# Side-chain requirements for an antibody Fv against a plant HMA domain protein

A protein surface that mixes hydrophobic and polar side chains poses a double problem: a binder must cover the nonpolar atoms closely while compensating any polar group that it removes from water. The target here, an HMA domain-containing protein from Petrosaviidae, offers such a mixture, and the binder is an antibody Fv.

Target sequence, possibly a single domain of the protein: METIELKVEMVAIHEKRLRKCLSKVRGIEKVEVDGSIQKVVVTGYANRNKILKALRRVGLRVEFWSPHNEILNAYASASLMINNFIFF

Starting design: VH: EVQLVESGGGLVQPGGSLRLSCVASGFTFSDSYMNWVRQAPGKGLEWLSYINKDGSYAYYADSVKGRFTISRDNAKNSMYLQMNSLRAEDTAVYYCVRLYIGTNPSGTLLVEQSWGQGTLVTVSS VL: DIVMTQSPLSLPVTPGEPASISCRSSQSVVYQSLNVLDWYLQKPGQSPQLLIYLASNRFSGVPDRFSGSGSGTDFTLKISRVEAEDVGVYYCMQFLDSYTFGQGTRLEIK

Predicted complex (target, then binder):
């Protein structure tokens, strides 16, 4: 039994596609999606690289989740606010 | 004034354990990401671990994963590094590092970073 | 892991002259259009200090003679006129995938 954490870009919009893709992968027991942080947690016996490859084949932008993604997102969010001020 | 004070370093035998502490002051500790970085004598820098603001996530370099555990106690303005199964190659000065990411009142990116003075860990048989 | 390669590893400089340090990554270090690369200076006997964040942003208190440039895999730190206080070891660091430092560039006054 493994828990595999993924970052899936814009997963809130793509949840139906993601779940359909993962339903075809043997050994998955649970899929949890948190769209607010673009996080997907897959629990089961499926190979982590096979899951990643399957999601990429259906056009999802996905990578393994890491705690440092939070830092990257903090930089990106703060930089985006600067750019938005320019358009006002 | 921002201060980060490491402690708990010392001489230890291979296979032994140490617990490092970092006590923070001069900023809102719970708003900062915290890190451990080490430097072996005469060598470059090696990042070891990070812990997020509320301590719910931690990340480790492969060199220490499974042996080291980072933690924080926001009520005590403190971060810790529990080091187990120590090896000779773990000999280094260990630095506590603070990172804050936010925005200035002007709306521009604000980055604050602070380093402690380090604590020496020597692993020798 | 992403390997960070610095050149030169040793950089003797005449005071008042410019200096340039190269940092190259084994793969692109771009996150959502940001170059997630920092530069650090470790002066003799001191803890490291942040100089440049996100490839080109000068950290608070860093003199404007320091500048960073580059994108993707090729990054440069420049000092327009080297001063005696600039002596030390310079490191680049990527934080796209894990955190890895370059091997360091020792800047010395000749």

All structures and binding effects are computed predictions, with no experimental measurement behind them. Numbering is sequential along each chain and follows no antibody scheme. Binder residues carry the prefix VH or VL, and unprefixed residues belong to the target. Each variant is built on and compared with the template, the best design up to that point.

## 1. VH G107D

Following VH G107D, the binder is predicted to bind about as tightly as the starting design, which remains the template. The mutation puts a carboxylate on a flexible glycine position in CDR-H3. Neither design can be placed reliably on the target, so contacts offer no explanation.

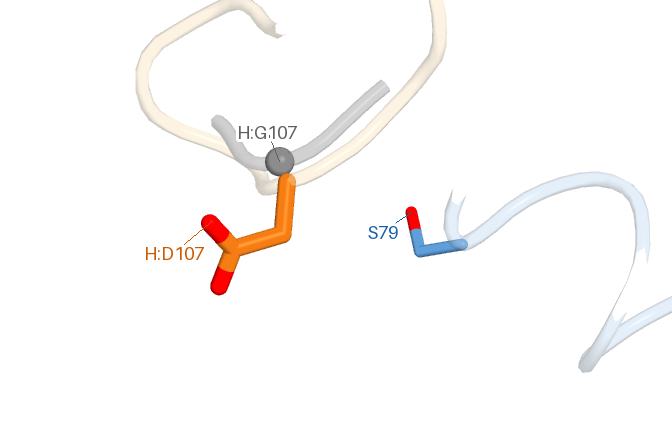
VH G107D near target Ser79, with the old binder laid onto the new pose, the old side chain in gray, the new one in orange and the target in blue. Here and below, any dashes link polar atoms that lie close in one sampled model; the text goes by what most predictions agree on, which may be fewer bonds.

## 2. VH T108L

Assuming the binder acquires VH T108L, the complex is expected to be about as stable as before. This CDR-H3 position trades a small hydroxyl-bearing side chain for a larger hydrophobic one. The leucine finds no consistent partner on the target, which may be why the added nonpolar surface brings nothing. The template is unchanged.

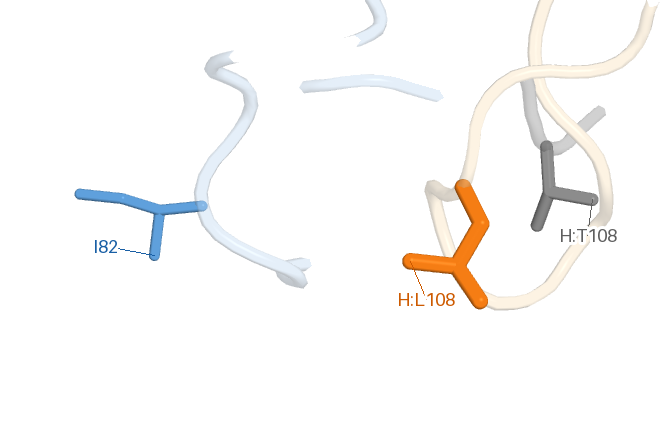
VH T108L, shown with target Ile82.

## 3. VH Y59R

The predicted binding outlook for VH Y59R is positive. With arginine replacing tyrosine in CDR-H2, the Fv adopts a defined binding mode that the starting design lacks. VH Arg59 itself only grazes His68, too little contact to explain the gain. The mutation is carried forward into the new template.

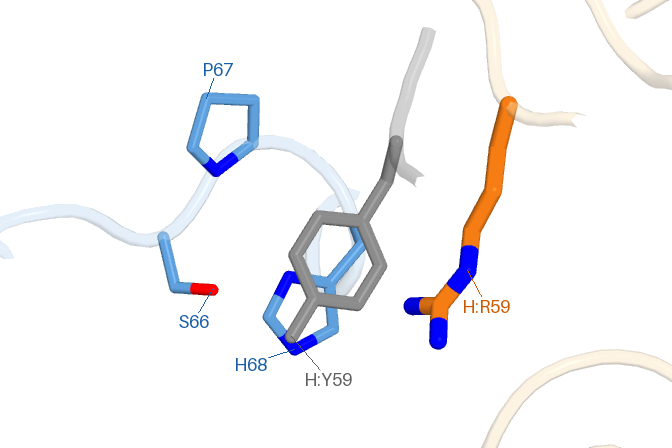
VH Y59R, shown with target Ser66, Pro67 and His68.

## 4. VH Y50K

Following VH Y50K, the binder is predicted to bind less tightly. In the template, VH Tyr50 of CDR-H2 rests against Ile71, whereas the lysine variant has no dependable placement. Losing the ring and adding a second positive charge to a CDR that already holds VH Arg59 may both be costly in this background. The template stays.

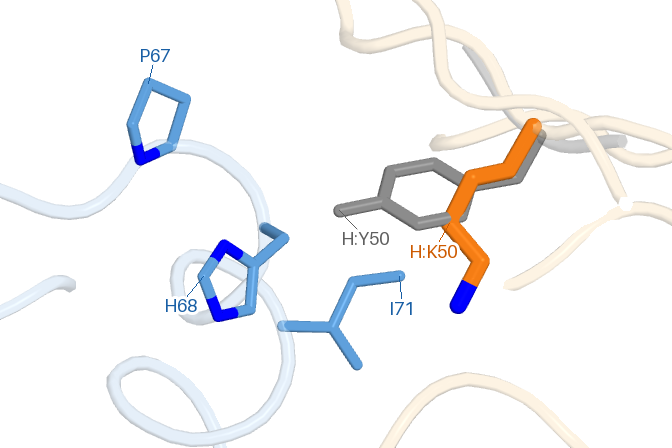
VH Y50K laid onto the earlier pose, with target Pro67, His68 and Ile71.

## 5. VH G107S + VH L109Y + VL Y31D + VL L96Q

Assuming the binder acquires VH G107S + VH L109Y + VL Y31D + VL L96Q, the modelled complex is about as stable as before, and the template is retained. VL Tyr31 in CDR-L1 hydrogen-bonds to Lys7 and Asn73 and lies against Leu72, Asn73 and Ala76; aspartate keeps only the Leu72 contact. In CDR-H3, VH Ser107 loses the glycine's faint contact with Ile82, and VH Tyr109 meets Ala74 and Ser77 where leucine meets Ala78. In CDR-L3, VL Gln96 brushes His68 instead of Asn69 and Leu72. The Fv sits differently on the target, so the result does not show that any one mutation is harmless in the template's orientation.

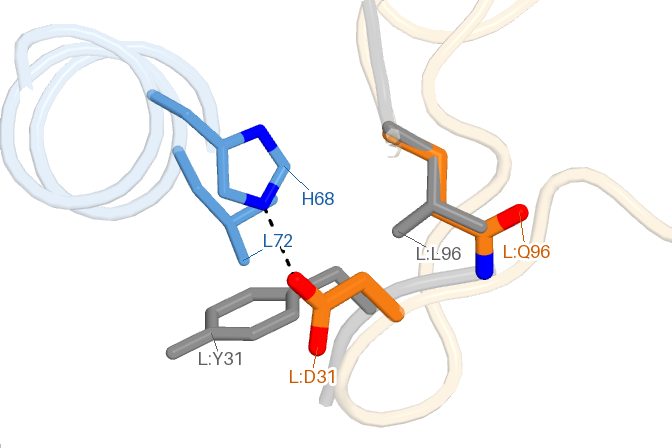
VL Y31D + VL L96Q with target His68 and Leu72, the old binder laid onto the new pose.

## 6. VL Y99M

For VL Y99M, the computed binding outlook is negative. VL Tyr99 in CDR-L3 makes only marginal contact with Ile71, yet with methionine the binding mode becomes uncertain. So light a contact hardly accounts for the loss, although the ring may help support neighboring loops. The tyrosine is kept.

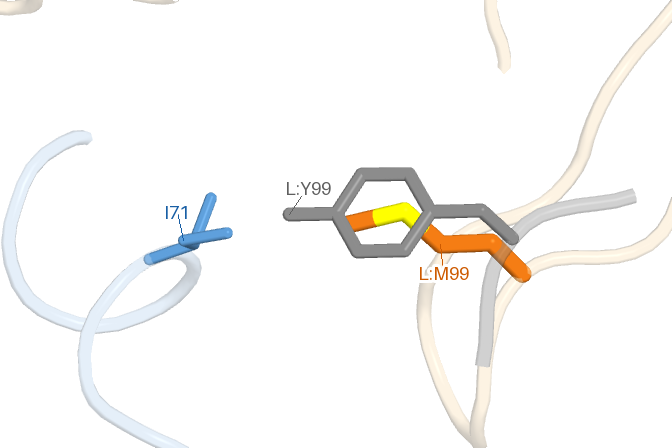
VL Y99M, shown with target Ile71.

## 7. VL L34H

Following VL L34H, the binder is expected to hold the target less tightly. VL Leu34 in CDR-L1 sits against Tyr75 and Ala76 on the target helix, and the histidine variant has no reliable pose. A flat, polar imidazole is probably a poor substitute for an aliphatic group on this largely nonpolar patch. The leucine stays.

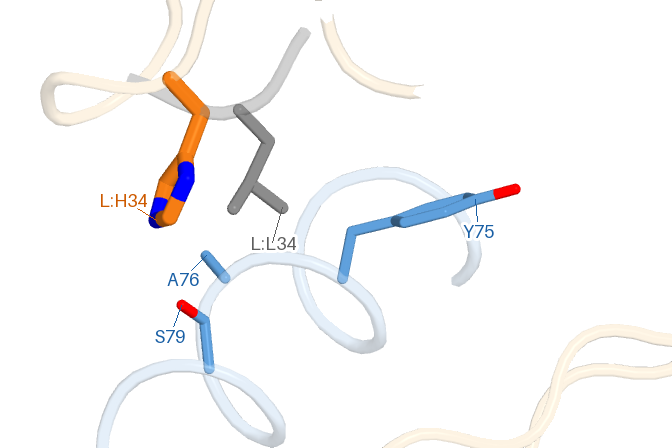
VL L34H, shown with target Tyr75, Ala76 and Ser79.

## 8. VH L109W

Assuming the binder acquires VH L109W, the complex is predicted to be less stable. VH Leu109 contacts Ala78, while the tryptophan variant cannot be positioned with confidence. The indole may be too bulky for this spot; the tyrosine in variant 5 is accommodated, but alongside other mutations and in a different pose. The mutation is dropped.

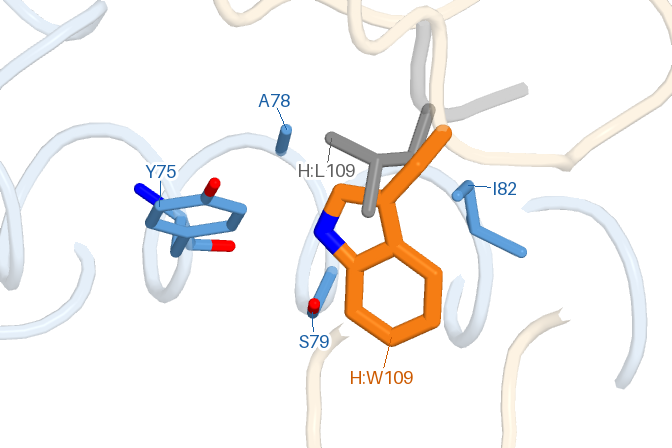
VH L109W laid onto the earlier pose, with target Tyr75, Ala78, Ser79 and Ile82.

## 9. VL L54F

The modelled binding outlook for VL L54F is negative. VL Leu54 in CDR-L2 leans on Tyr75, and phenylalanine leaves the complex poorly defined. Both side chains are hydrophobic, so size or shape is the likelier cause: a rigid ring may not fit where a branched chain does. The template is unchanged.

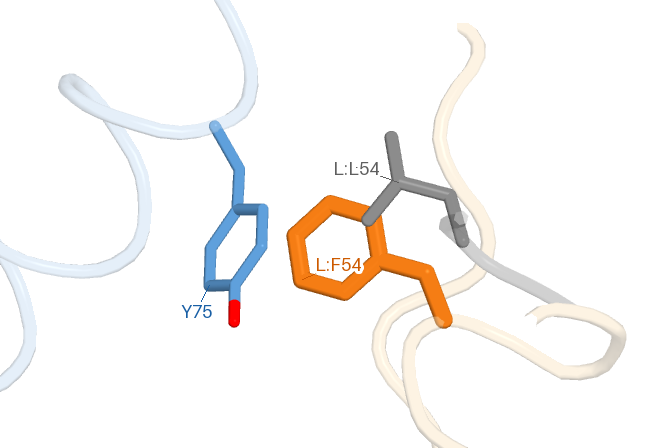
VL L54F, shown with target Tyr75.

## 10. VH Y33D + VH L109I + VL Q32F + VL Y99P

Following VH Y33D + VH L109I + VL Q32F + VL Y99P, the binder is predicted to bind far less tightly. In the template, VH Tyr33 of CDR-H1 hydrogen-bonds to Glu70 and lies against Glu70 and Ile71. VL Gln32 of CDR-L1 hydrogen-bonds to Gln38 and contacts Glu9 and Ala76, while VH Leu109 meets Ala78 and VL Tyr99 skims Ile71. The variant has no settled binding mode. Aspartate could repel Glu70, phenylalanine lacks the amide's hydrogen-bonding groups and proline could distort CDR-L3, but these effects cannot be separated. None of the mutations is kept.

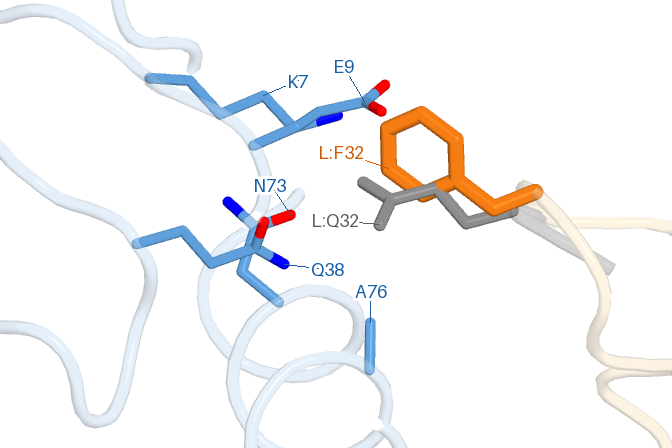
VL Q32F laid onto the earlier pose, with target Lys7, Glu9, Gln38, Asn73 and Ala76.

## 11. VH Y33R

Assuming the binder acquires VH Y33R, the complex is expected to be more stable. The tyrosine's hydrogen bond to Glu70 gives way to a salt bridge, and the arginine still contacts Ile71. Glu70 also gains a hydrogen bond from VH Tyr50 and loses one from VH Asn52. Arginine plausibly suits this site because its charged tip complements the carboxylate while its long stem covers nonpolar surface. The new template carries VH Y33R + VH Y59R.

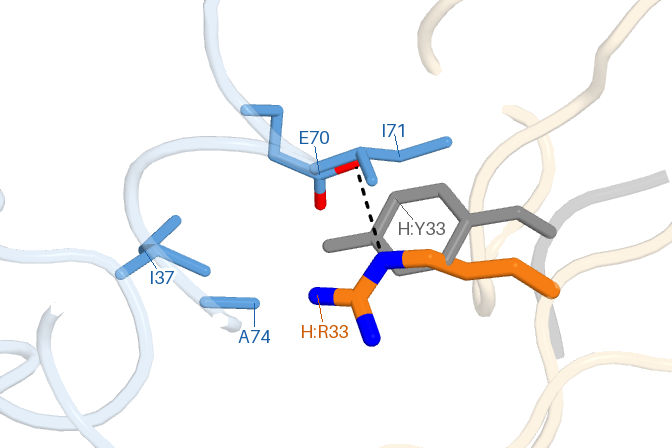
VH Y33R, shown with target Ile37, Glu70, Ile71 and Ala74.

## 12. VH G107R + VL L54M + VL F95Y + VL L96P

For VH G107R + VL L54M + VL F95Y + VL L96P, the predicted binding outlook is strongly negative. In this template, VH Gly107 forms a main-chain hydrogen bond with the backbone of Ile82. VL Leu54 contacts Tyr75, VL Phe95 of CDR-L3 covers Leu72 and Tyr75, and VL Leu96 just reaches Leu72. No trustworthy pose emerges for the variant. Altered loop geometry or a hydroxyl forced into nonpolar packing could contribute, but no single cause is isolated. The template stands.

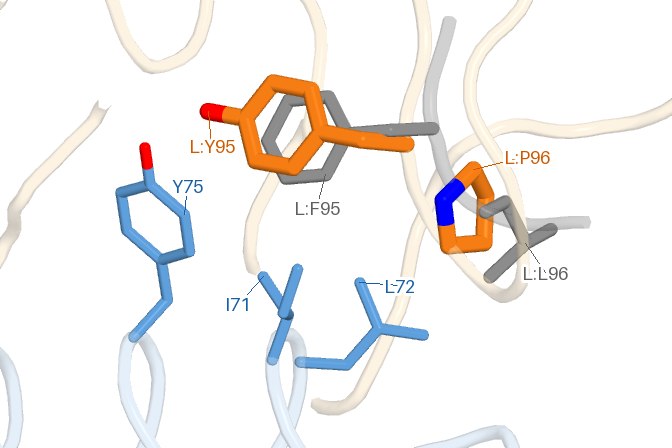
VL F95Y + VL L96P laid onto the earlier pose, with target Ile71, Leu72 and Tyr75.

## 13. VH I101V

Following VH I101V, the binder is predicted to bind more tightly. This CDR-H3 residue lies against Ala74 and Tyr75 both before and after, so its partners do not explain the gain. Valine keeps the β-branch and is one carbon smaller, which may let the loop settle more easily on the helix. The mutation joins the template.

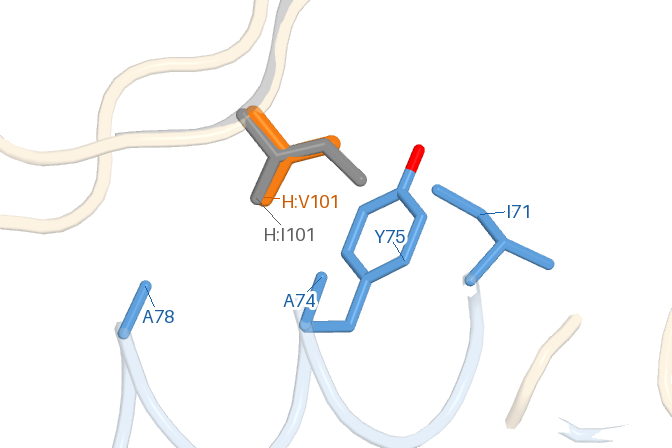
VH I101V, shown with target Ile71, Ala74, Tyr75 and Ala78.

## 14. VH G107D

Assuming the present template acquires VH G107D, the computed complex is far less stable. VH Gly107 now touches Ile82 only lightly, and with aspartate the Fv loses its defined placement. A charge beside nonpolar residues, or reduced backbone freedom, may be responsible. The same mutation is neutral in variant 1, perhaps because the starting design has no defined binding mode to lose. Glycine is retained.

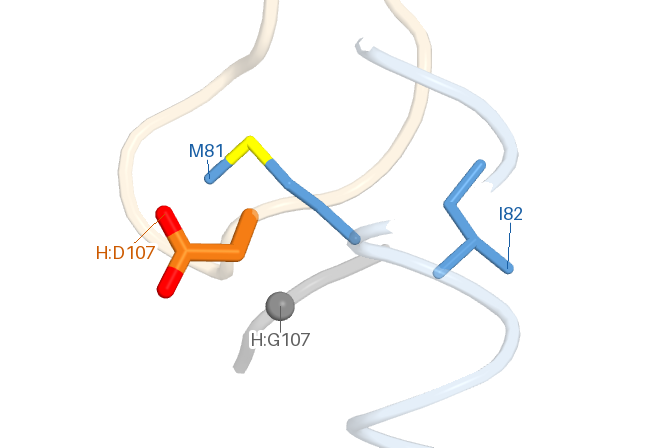
VH G107D, shown with target Met81 and Ile82.

## 15. VH R33Y + VH Y50K + VH R59Y + VL F95I

The predicted binding outlook for VH R33Y + VH Y50K + VH R59Y + VL F95I is positive, and this variant becomes the template. VH Tyr33 gives up the arginine's salt bridge for a hydrogen bond to Glu70 and packing against Glu70 and Ile71. VH Lys50 hydrogen-bonds to the His68 backbone, replacing the tyrosine's contacts with Glu70 and Ile71. VH Tyr59 rests on His68, which arginine only grazes, and VL Ile95 retains the contacts with Leu72 and Tyr75. Elsewhere, VL Asp97 gains a hydrogen bond to His68, and Tyr75 gains contact with VH Leu109 while losing VH Leu99.

Fuller engagement of His68 may underlie the gain, although no single mutation can be credited. VH Y50K is unfavorable in variant 4, so its effect appears to depend on context, possibly on the absence of VH Arg59.

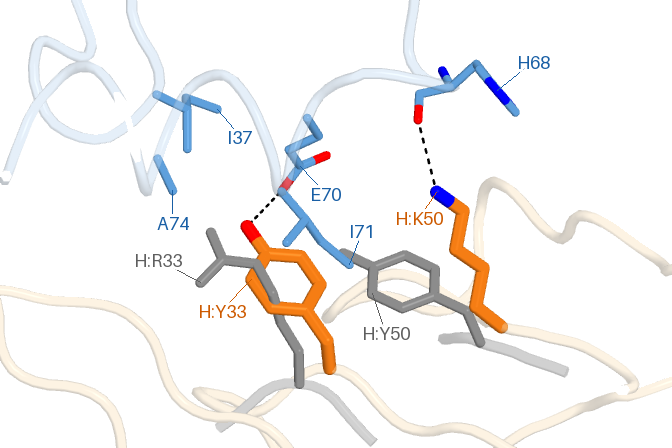
VH R33Y + VH Y50K, shown with target Ile37, His68, Glu70, Ile71 and Ala74.

## 16. VL Y31S

Following VL Y31S, the binder is expected to bind far less tightly. VL Tyr31 hydrogen-bonds to Lys7 and Asn73 and lies across Asn69, Leu72 and Asn73, linking a target strand to the helix. With serine, the pose is unresolved. Serine keeps a hydroxyl but presumably lacks the reach and ring surface that this binding mode uses. The tyrosine stays.

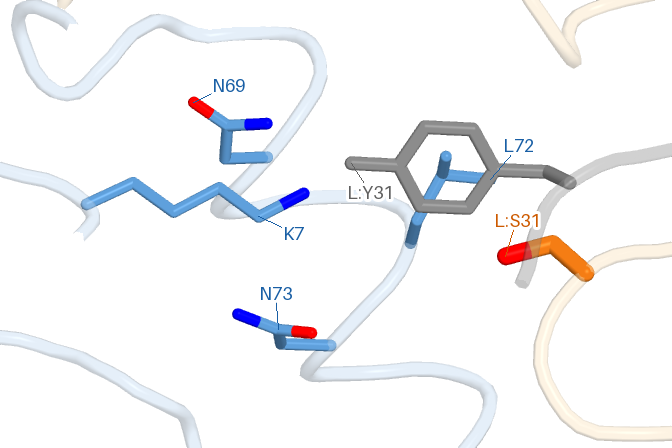
VL Y31S, shown with target Lys7, Asn69, Leu72 and Asn73.

## 17. VL L34F

Assuming the binder acquires VL L34F, the complex is predicted to be far less stable. VL Leu34 now fits against Tyr75, Ala76 and Ser79, and the phenylalanine variant has no clear binding mode. Together with the histidine in variant 7, this suggests that a ring fits poorly here whether it is polar or not. The template is retained.

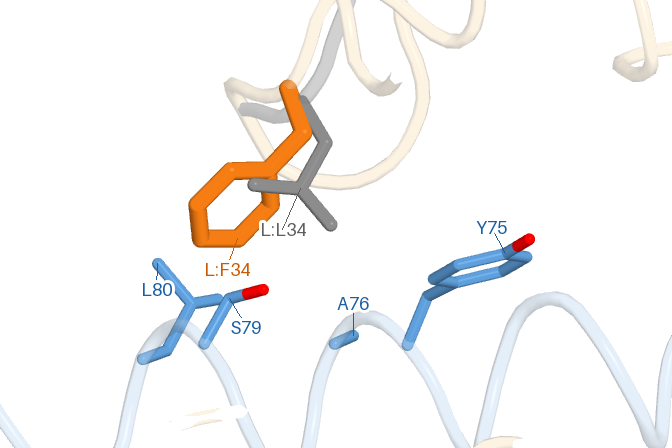
VL L34F laid onto the earlier pose, with target Tyr75, Ala76, Ser79 and Leu80.

## The resulting design and the target's preferences

The best design overall is variant 15, which differs from the start by VH Y50K + VH I101V + VL F95I. It is predicted to bind far better than the starting design, and its interface is modelled with confidence.

Final design: VH: EVQLVESGGGLVQPGGSLRLSCVASGFTFSDSYMNWVRQAPGKGLEWLSKINKDGSYAYYADSVKGRFTISRDNAKNSMYLQMNSLRAEDTAVYYCVRLYVGTNPSGTLLVEQSWGQGTLVTVSS VL: DIVMTQSPLSLPVTPGEPASISCRSSQSVVYQSLNVLDWYLQKPGQSPQLLIYLASNRFSGVPDRFSGSGSGTDFTLKISRVEAEDVGVYYCMQILDSYTFGQGTRLEIK

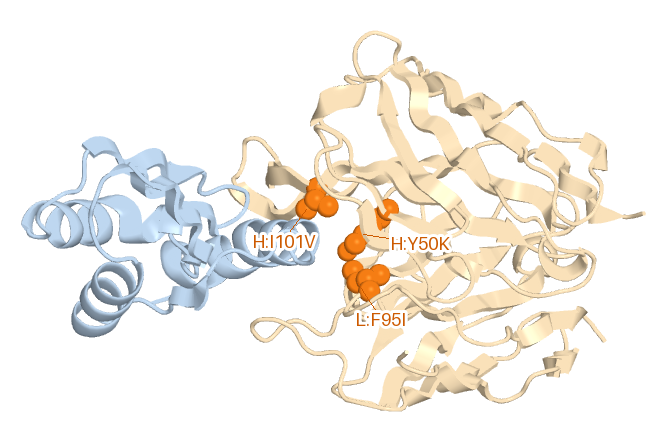
The whole final complex, with the target in pale blue, the binder in pale orange and the side chains that differ from the start as orange spheres.

The predictions favor aliphatic side chains along the target helix. Tyr75 is the hub, surrounded by VH Val101, VH Leu109, VH Val111, VL Leu34, VL Leu54 and VL Ile95. VH Leu99 and VL Val36 cover Ile71 and Leu72, respectively, while VH Thr103 and VH Thr108 extend the contact to Ala78 and Ile82.

Around this core, they favor side chains that both pack and hydrogen-bond. VL Tyr31 bonds to Lys7 and Asn73, and VL Gln32 to Lys7 and Gln38. Glu70 takes a donor at VH position 33, tyrosine in the final design or arginine in an earlier background. The loop residue His68 is held by VH Lys50, VH Tyr57, VH Tyr59 and VL Asp97.

The predictions disfavor replacing VL Leu34 or VL Leu54 with the rings tried, enlarging VH Leu109 to tryptophan, shortening VL Tyr31 to serine, and introducing VH Lys50 alongside VH Arg59. They also disfavor aspartate in place of VH Gly107 and methionine in place of VL Tyr99, so even a position with little target contact should not be assumed free to vary.